The target is a Peptidase C39-like domain-containing protein from Pseudomonadota, and its sequence, possibly one domain of the full protein, is: MRYDVPLIAQTTGMGCWAASIAMILGWKNQASFDPSLIAANPGGTNYVPSLTNGLDPNDRYILQRNGFAVEEPACYTPSAITALVDHYGPLWLAGLVPLSGVAHPVPHIRVVTGFEGGQVYINDPWPVHSGSRYTRSFQTIFVGQMETLGATELSQPAPIYLAHLATSSAFG
The binder is a nanobody, numbered like the target by simple position along the chain shown, and its starting sequence is: EVKLVESGGGLVQPGGSLRLSCAASGSLSDLFAIGWYRQTPGKQRDLVADIAAFSFIVYGDSVKGRFTISRDNTKNTVYLQMNSLKPEDTAVYYCYGLSNDQEKYWGQGTQVTVSS
Both the structures and the outcomes below are computed, with each predicted complex judged at its binding interface, and nothing here has been measured.

What happens if a CDR2 side chain grows by a single carbon, V58→I? The edited binder is far less likely to bind, by the model, so the starting design remains the best design so far. V58 packs against the target's H104, while I58 comes with no binding pose that can be trusted. Both side chains are greasy and close in size, so the contacts don't explain so large a drop.

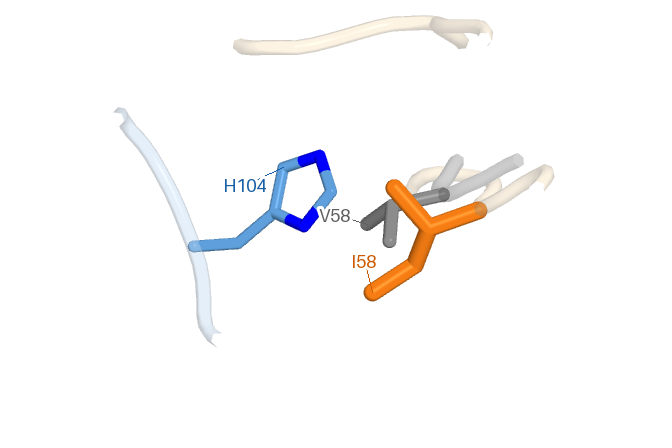
Close-up of V58→I, with the old side chain in gray, the new one in orange and the target's H104 in blue. Only one of the repeated predictions is pictured each time, with dashes for its possible hydrogen bonds; the description keeps to bonds found in a majority of the models.

Suppose three loops change together: S29→D in CDR1, D50→V in CDR2 and N100→Y in CDR3. Does the starting design gain or lose? The trio is predicted to be strongly deleterious, and it is set aside. In the starting design, D50 hydrogen-bonds to the target's H104 and packs against it, the N100 side chain hydrogen-bonds to the backbone of the target's G13, and S29 only grazes T52. With the edits, the model settles on no reliable placement. Valine cannot make a side-chain hydrogen bond, which may be part of the trouble, but the round cannot say which edit matters most.

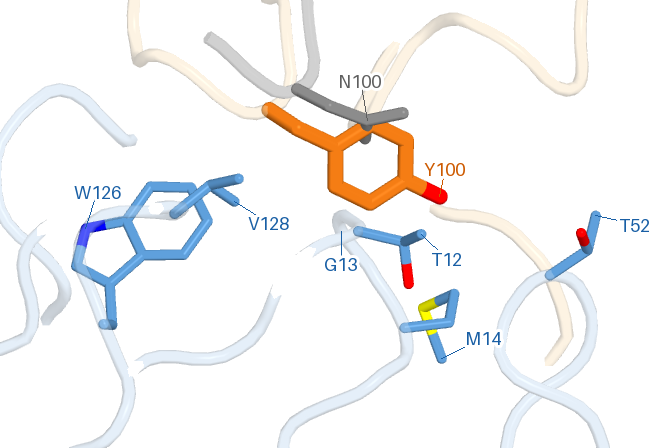
N100→Y laid onto the earlier design's pose, with the target's T12, G13, M14, T52, W126 and V128.

Now take F32→T in CDR1, V58→E in CDR2 and L98→W in CDR3. How does this mixture of smaller, charged and larger side chains fare? It underperforms badly in silico, and the starting design stands. F32 lies against the target's G13, L99, V102, V106 and W126, a broad greasy patch, while L98 packs on V102 and V58 on H104. None of these contacts can be followed into the edited binder, whose pose is not dependable. Threonine is small and partly polar, so it probably covers that patch poorly, though the other two edits may be as much to blame.

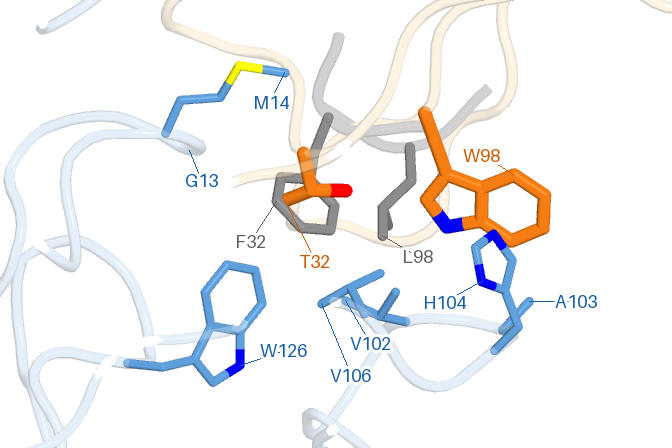
F32→T and L98→W beside the target's G13, M14, V102, A103, H104, V106 and W126.

What does position 98 do when it changes alone, L98→T? This edit is expected to reduce affinity sharply, so it is not carried forward. The leucine's one listed partner is the target's V102, a greasy side chain. Threonine is smaller and more polar, a likely poorer match for valine, and the model no longer gives a firm pose.

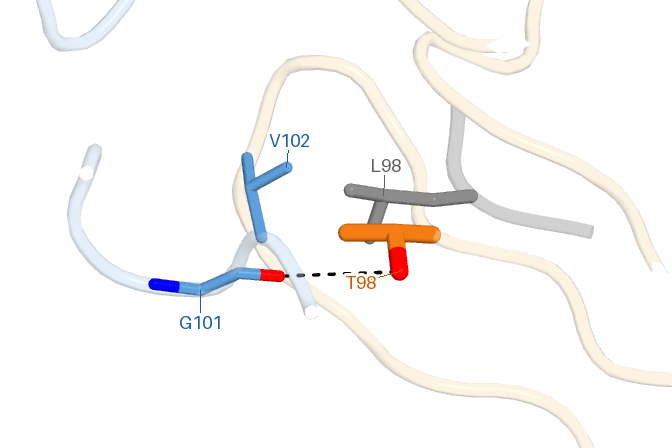
L98→T in close-up, with the target's G101 and V102.

Would a different polar side chain do better at the same CDR3 position, L98→N? By the model, this binder too is far less likely to bind, and the best design so far is unchanged. Asparagine offers an amide where leucine offers a greasy surface to the target's V102. That mismatch is a reasonable inference for the loss, although without a trustworthy pose the new contacts cannot be read.

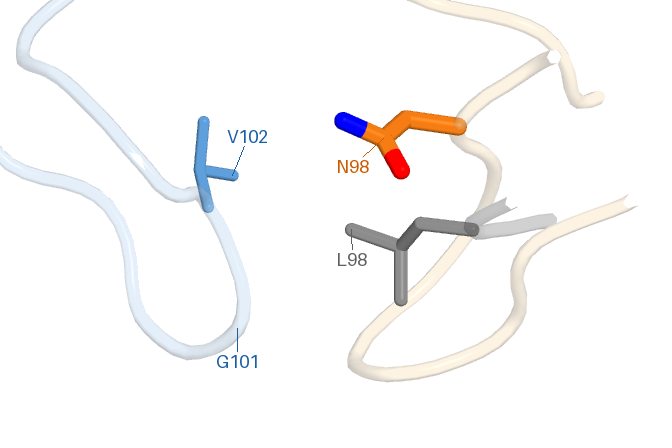
L98→N in close-up, with the target's G101 and V102.

Asparagine and glutamine carry the same amide, but glutamine is longer. What does that extra length do in CDR3, with N100→Q? The edit is predicted to be deleterious, plainly though not drastically, and it is dropped. Here the pose holds, and Q100 even appears busier than N100. It packs on the target's T12, its side chain hydrogen-bonds to the backbones of G13 and M14, and its own backbone bonds to that of G13. Elsewhere, F32 gains M14 but loses L99, F56 loses V106 and L98 loses V102. Perhaps the longer side chain buys its new contacts by disturbing the greasy ones.

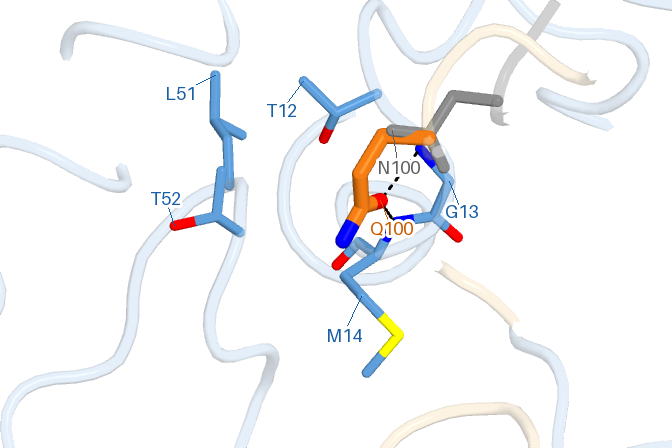
N100→Q in close-up, with the target's T12, G13, M14, L51 and T52.

F54, in CDR2, is an aromatic side chain. Does adding a hydroxyl, F54→Y, change the picture? It is predicted to be neutral, so the starting design is kept. F54 packs on the target's M14, and so does Y54. The ring that meets methionine is preserved, which probably explains why so little changes.

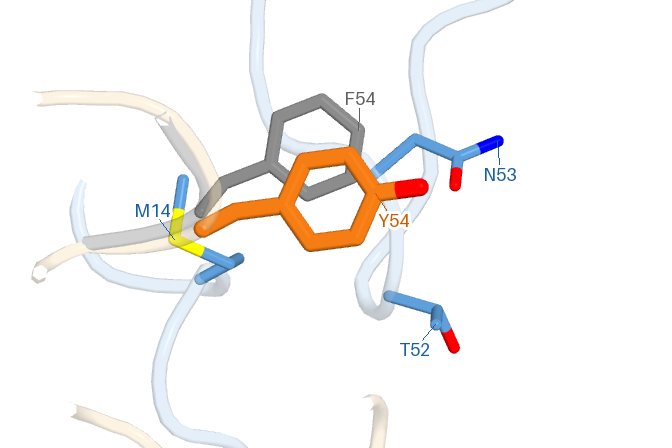
F54→Y in close-up, with the target's M14, T52 and N53.

And if the ring at that position disappears altogether, F54→N? The result underperforms in silico by a wide margin, and the edit is not kept. The starting phenylalanine rests on the target's M14, whereas the asparagine version yields no settled pose. A small polar side chain likely covers methionine less well than an aromatic one, at least in this starting background.

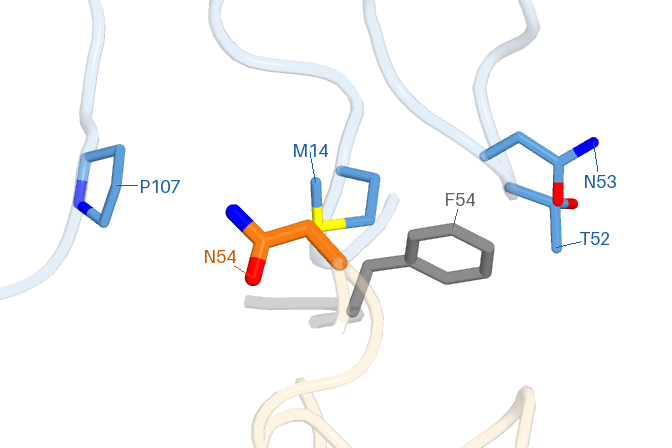
F54→N laid onto the earlier design's pose, with the target's M14, T52, N53 and P107.

Return to position 58 in CDR2, this time with a large aromatic side chain that carries a hydroxyl: V58→Y. Where does that lead? It is expected to enhance affinity, and the Y58 binder becomes the best design so far. The partner is the same before and after, the target's H104, and the only listed change elsewhere is that F32 no longer packs on L99. Tyrosine's larger, aromatic surface may simply suit a histidine neighbor better than valine does.

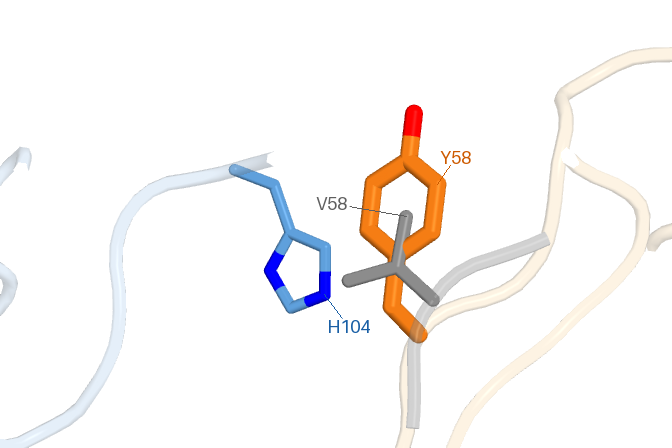
V58→Y in close-up, with the target's H104.

With Y58 in place, could a greasy but non-aromatic side chain stand in for the CDR1 phenylalanine, F32→I? The model rates this binder far less likely to bind, so Y58 with F32 stays in front. In this background F32 packs on the target's G13, V102 and W126, while I32 keeps only G13. Isoleucine is greasy too, but it lacks the broad, flat ring, which is probably why it covers less of the patch.

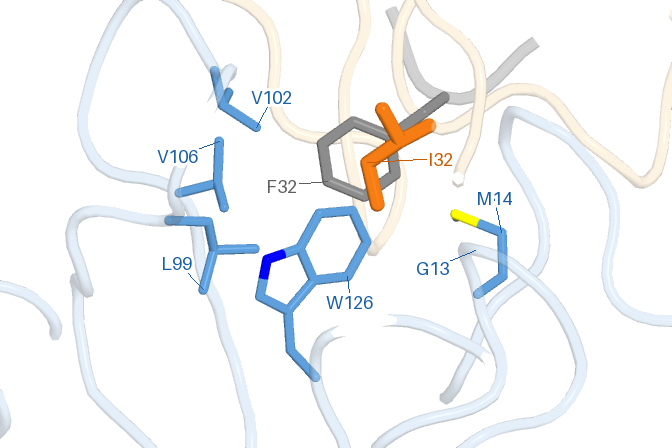
F32→I in close-up, with the target's G13, M14, L99, V102, V106 and W126.

Consider three edits at once to the Y58 binder: S29→N in CDR1, with F56→G and Y58→F in CDR2. What comes of them? Together they are predicted to be severely deleterious, and none is carried forward. Before the edits, F56 packs on the target's L96, H104, V106 and P107, Y58 packs on H104, and S29 has only a faint contact with T52. Afterward there is no pose worth interpreting. Glycine has no side chain to replace the phenylalanine's coverage, a likely contributor, but the round does not separate it from the other two.

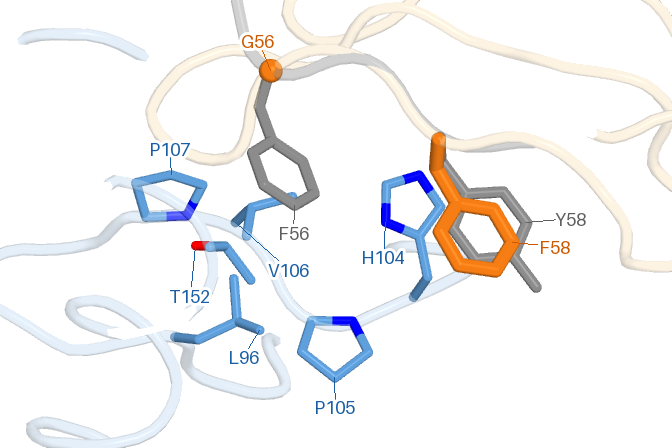
F56→G and Y58→F laid onto the earlier design's pose, with the target's L96, H104, P105, V106, P107 and T152.

What if a neutral CDR3 side chain becomes a longer, positively charged one, Q102→R? This version outperforms the best design so far in silico and replaces it, so R102 now joins Y58. Q102 packs on the target's W126. R102 keeps that contact, adds P127 and hydrogen-bonds to S100. F32 also regains L99, while the N100 side chain loses its hydrogen bond to the backbone of G13. Arginine's length and polar end plausibly let it serve several neighbors at once, outweighing that loss.

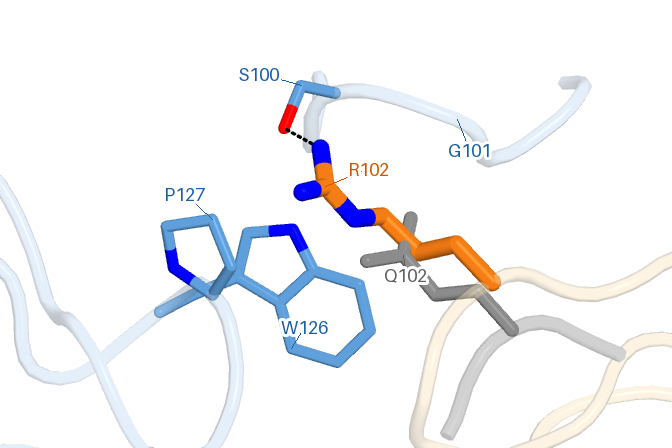
Q102→R in close-up, with the target's S100, G101, W126 and P127.

Phenylalanine at 32 has met smaller replacements. How does a close aromatic relative, F32→Y, compare in this newer background? The two are predicted to be about equal, and F32 is retained. Y32 still packs on the target's G13, V102, V106 and W126, and only L99 drops off the list. Keeping the ring seems to keep most of what this position does.

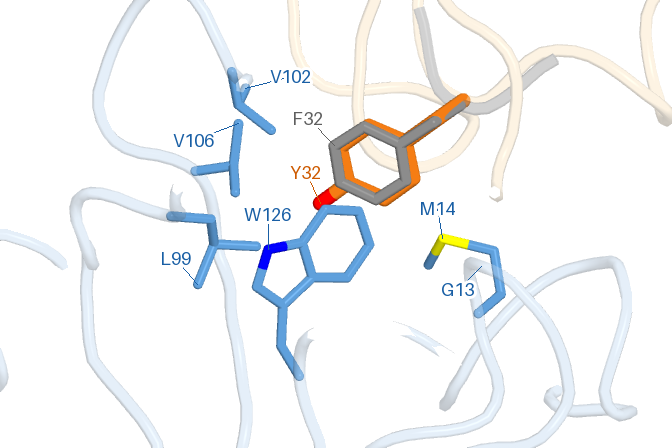
F32→Y in close-up, with the target's G13, M14, L99, V102, V106 and W126.

D50 in CDR2 carries a negative charge. Can a neutral but polar side chain fill in, D50→Q? The edit is expected to reduce affinity severely, so D50 remains. The aspartate hydrogen-bonds to the target's H104 and packs against it, and with glutamine no firm pose is left in which to look for a substitute. Glutamine can still form hydrogen bonds, so the missing charge, the added length or both may matter.

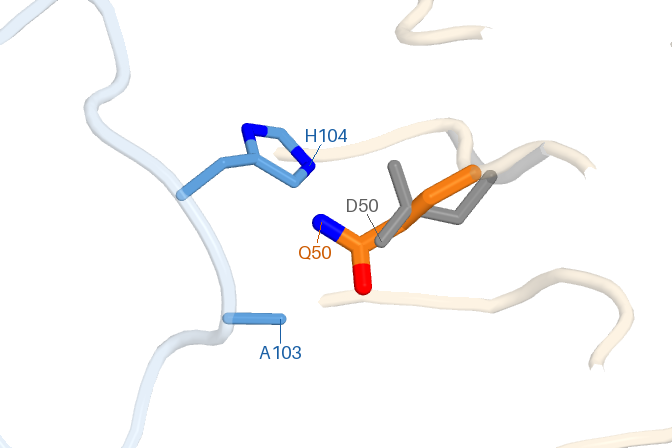
D50→Q laid onto the earlier design's pose, with the target's A103 and H104.

Next come S55→G and Y58→I in CDR2 together with R102→L in CDR3. Where does this trio leave the binder? Far behind, according to the predictions, and the best design so far still has Y58 and R102. S55 has no steady contact with the target, Y58 packs on H104, and R102 hydrogen-bonds to S100 while packing on W126 and P127. No dependable pose shows what follows. Leucine cannot replace arginine's charge or its side-chain hydrogen bond, a plausible source of loss, but the blame is shared among three edits.

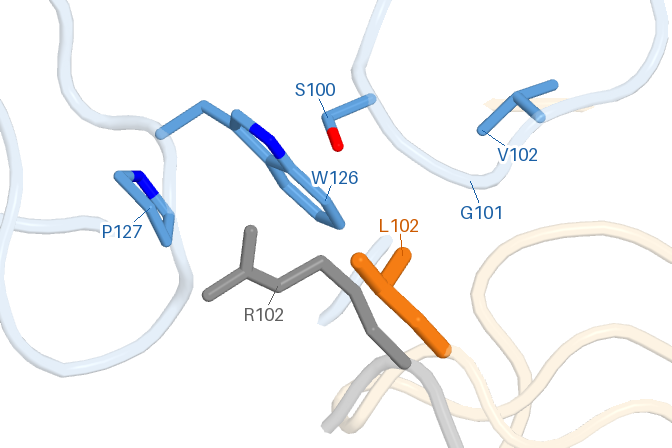
R102→L in close-up, with the target's S100, G101, V102, W126 and P127.

What if CDR2 alone is reworked, with A52→N, F56→V and Y58→F? The model finds this binder much less likely to bind, and the edits are discarded. This time the binder is placed differently on the target. V56 packs on N66 instead of L96, H104, V106 and P107; F58 packs on Y61 and R65 instead of H104; and N52 has just a light contact with N66, where A52 lightly touched H104 and V106. Valine's smaller, non-aromatic side chain may anchor the original site less firmly, but the separate effects are unresolved.

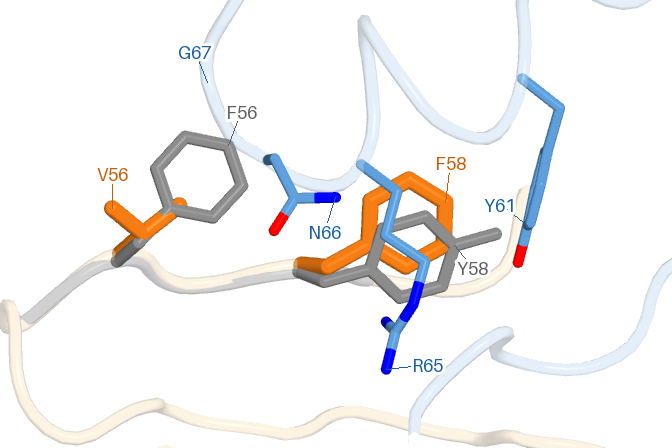
F56→V and Y58→F, with the old binder laid onto the new pose, and the target's Y61, R65, N66 and G67.

Now combine F32→Y in CDR1, F54→N in CDR2 and N100→D in CDR3. Do they work together in the Y58 and R102 background? They are predicted to be beneficial as a set, and all three enter the best design so far. Y32 packs on the target's G13, M14, V102 and W126, gaining M14 but losing L99 and V106. N54 stays on M14 without N53. D100 packs on T12 as well as G13, and its side chain hydrogen-bonds to the G13 backbone, a bond N100 lacked in this background. R102 gains G101, while A53 loses V106. Aspartate is about asparagine's size but charged, which may favor the new bond. Still, F32→Y was neutral alone, F54→N was costly alone in the starting background, and N100→D has not been tried alone, so the gain belongs to the set.

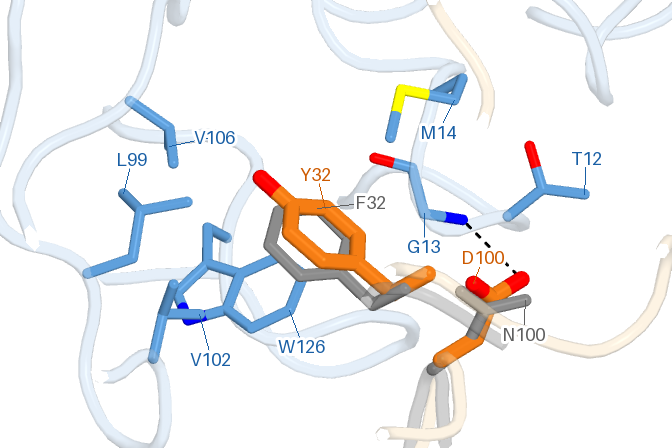
F32→Y and N100→D in close-up, with the target's T12, G13, M14, L99, V102, V106 and W126.

With those edits in place, can F56 in CDR2 give way to a polar side chain, F56→Q? It underperforms heavily in silico, and F56 stays. The phenylalanine packs on the target's L96, H104 and P107, while Q56 leaves the model without a convincing pose. Glutamine's polar amide is probably a poor exchange for an aromatic ring on this largely greasy surface.

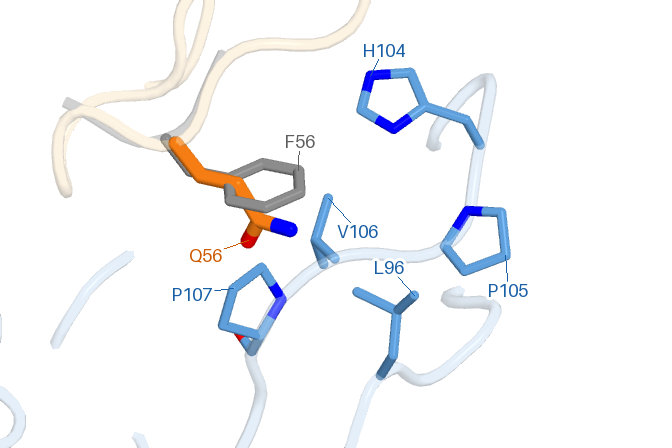
F56→Q laid onto the earlier design's pose, with the target's L96, H104, P105, V106 and P107.

The overall best is therefore the binder with Y32, N54, Y58, D100 and R102, which is predicted to be far better than the starting design, with a confident modeled interface. Its sequence is: EVKLVESGGGLVQPGGSLRLSCAASGSLSDLYAIGWYRQTPGKQRDLVADIAANSFIYYGDSVKGRFTISRDNTKNTVYLQMNSLKPEDTAVYYCYGLSDDREKYWGQGTQVTVSS

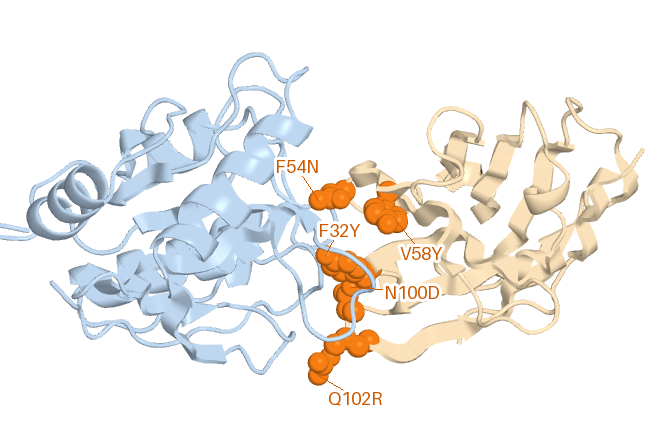
The whole final complex, with the target in pale blue, the binder in pale orange and the side chains that differ from the start as orange spheres.

What the predictions favor for this target is a greasy, aromatic core framed by a few well-placed polar contacts. Position 32 needs an aromatic ring over G13, V102 and W126: phenylalanine and tyrosine are nearly interchangeable, while isoleucine falls far short. Position 56 favors phenylalanine against L96, H104 and P107. Glutamine fails there alone, and glycine and valine appear only in losing combinations. Position 98 favors leucine beside V102, and the polar replacements threonine and asparagine are best avoided.

Around H104, the predictions favor keeping D50, since glutamine costs a great deal, and placing tyrosine at 58. Isoleucine at 58 does poorly even as a single edit, so greasiness alone is not enough. Phenylalanine there remains an open question, having been tried only alongside other edits. At 102, arginine is favored for its reach to S100, W126 and P127. Leucine was part of a losing trio, so its own effect is unknown.

Position 100 calls for a compact side chain that can bond to the G13 backbone. Asparagine and aspartate both appear in favored designs, while the longer glutamine is worse despite its extra contacts. Position 54 depends on its surroundings: an aromatic ring suits M14 in the starting design, yet asparagine is accepted in the final combination. The wider lesson is to protect the aromatic and leucine contacts first, add charge or hydrogen bonds where a partner is within reach, and retest an edit when its background changes.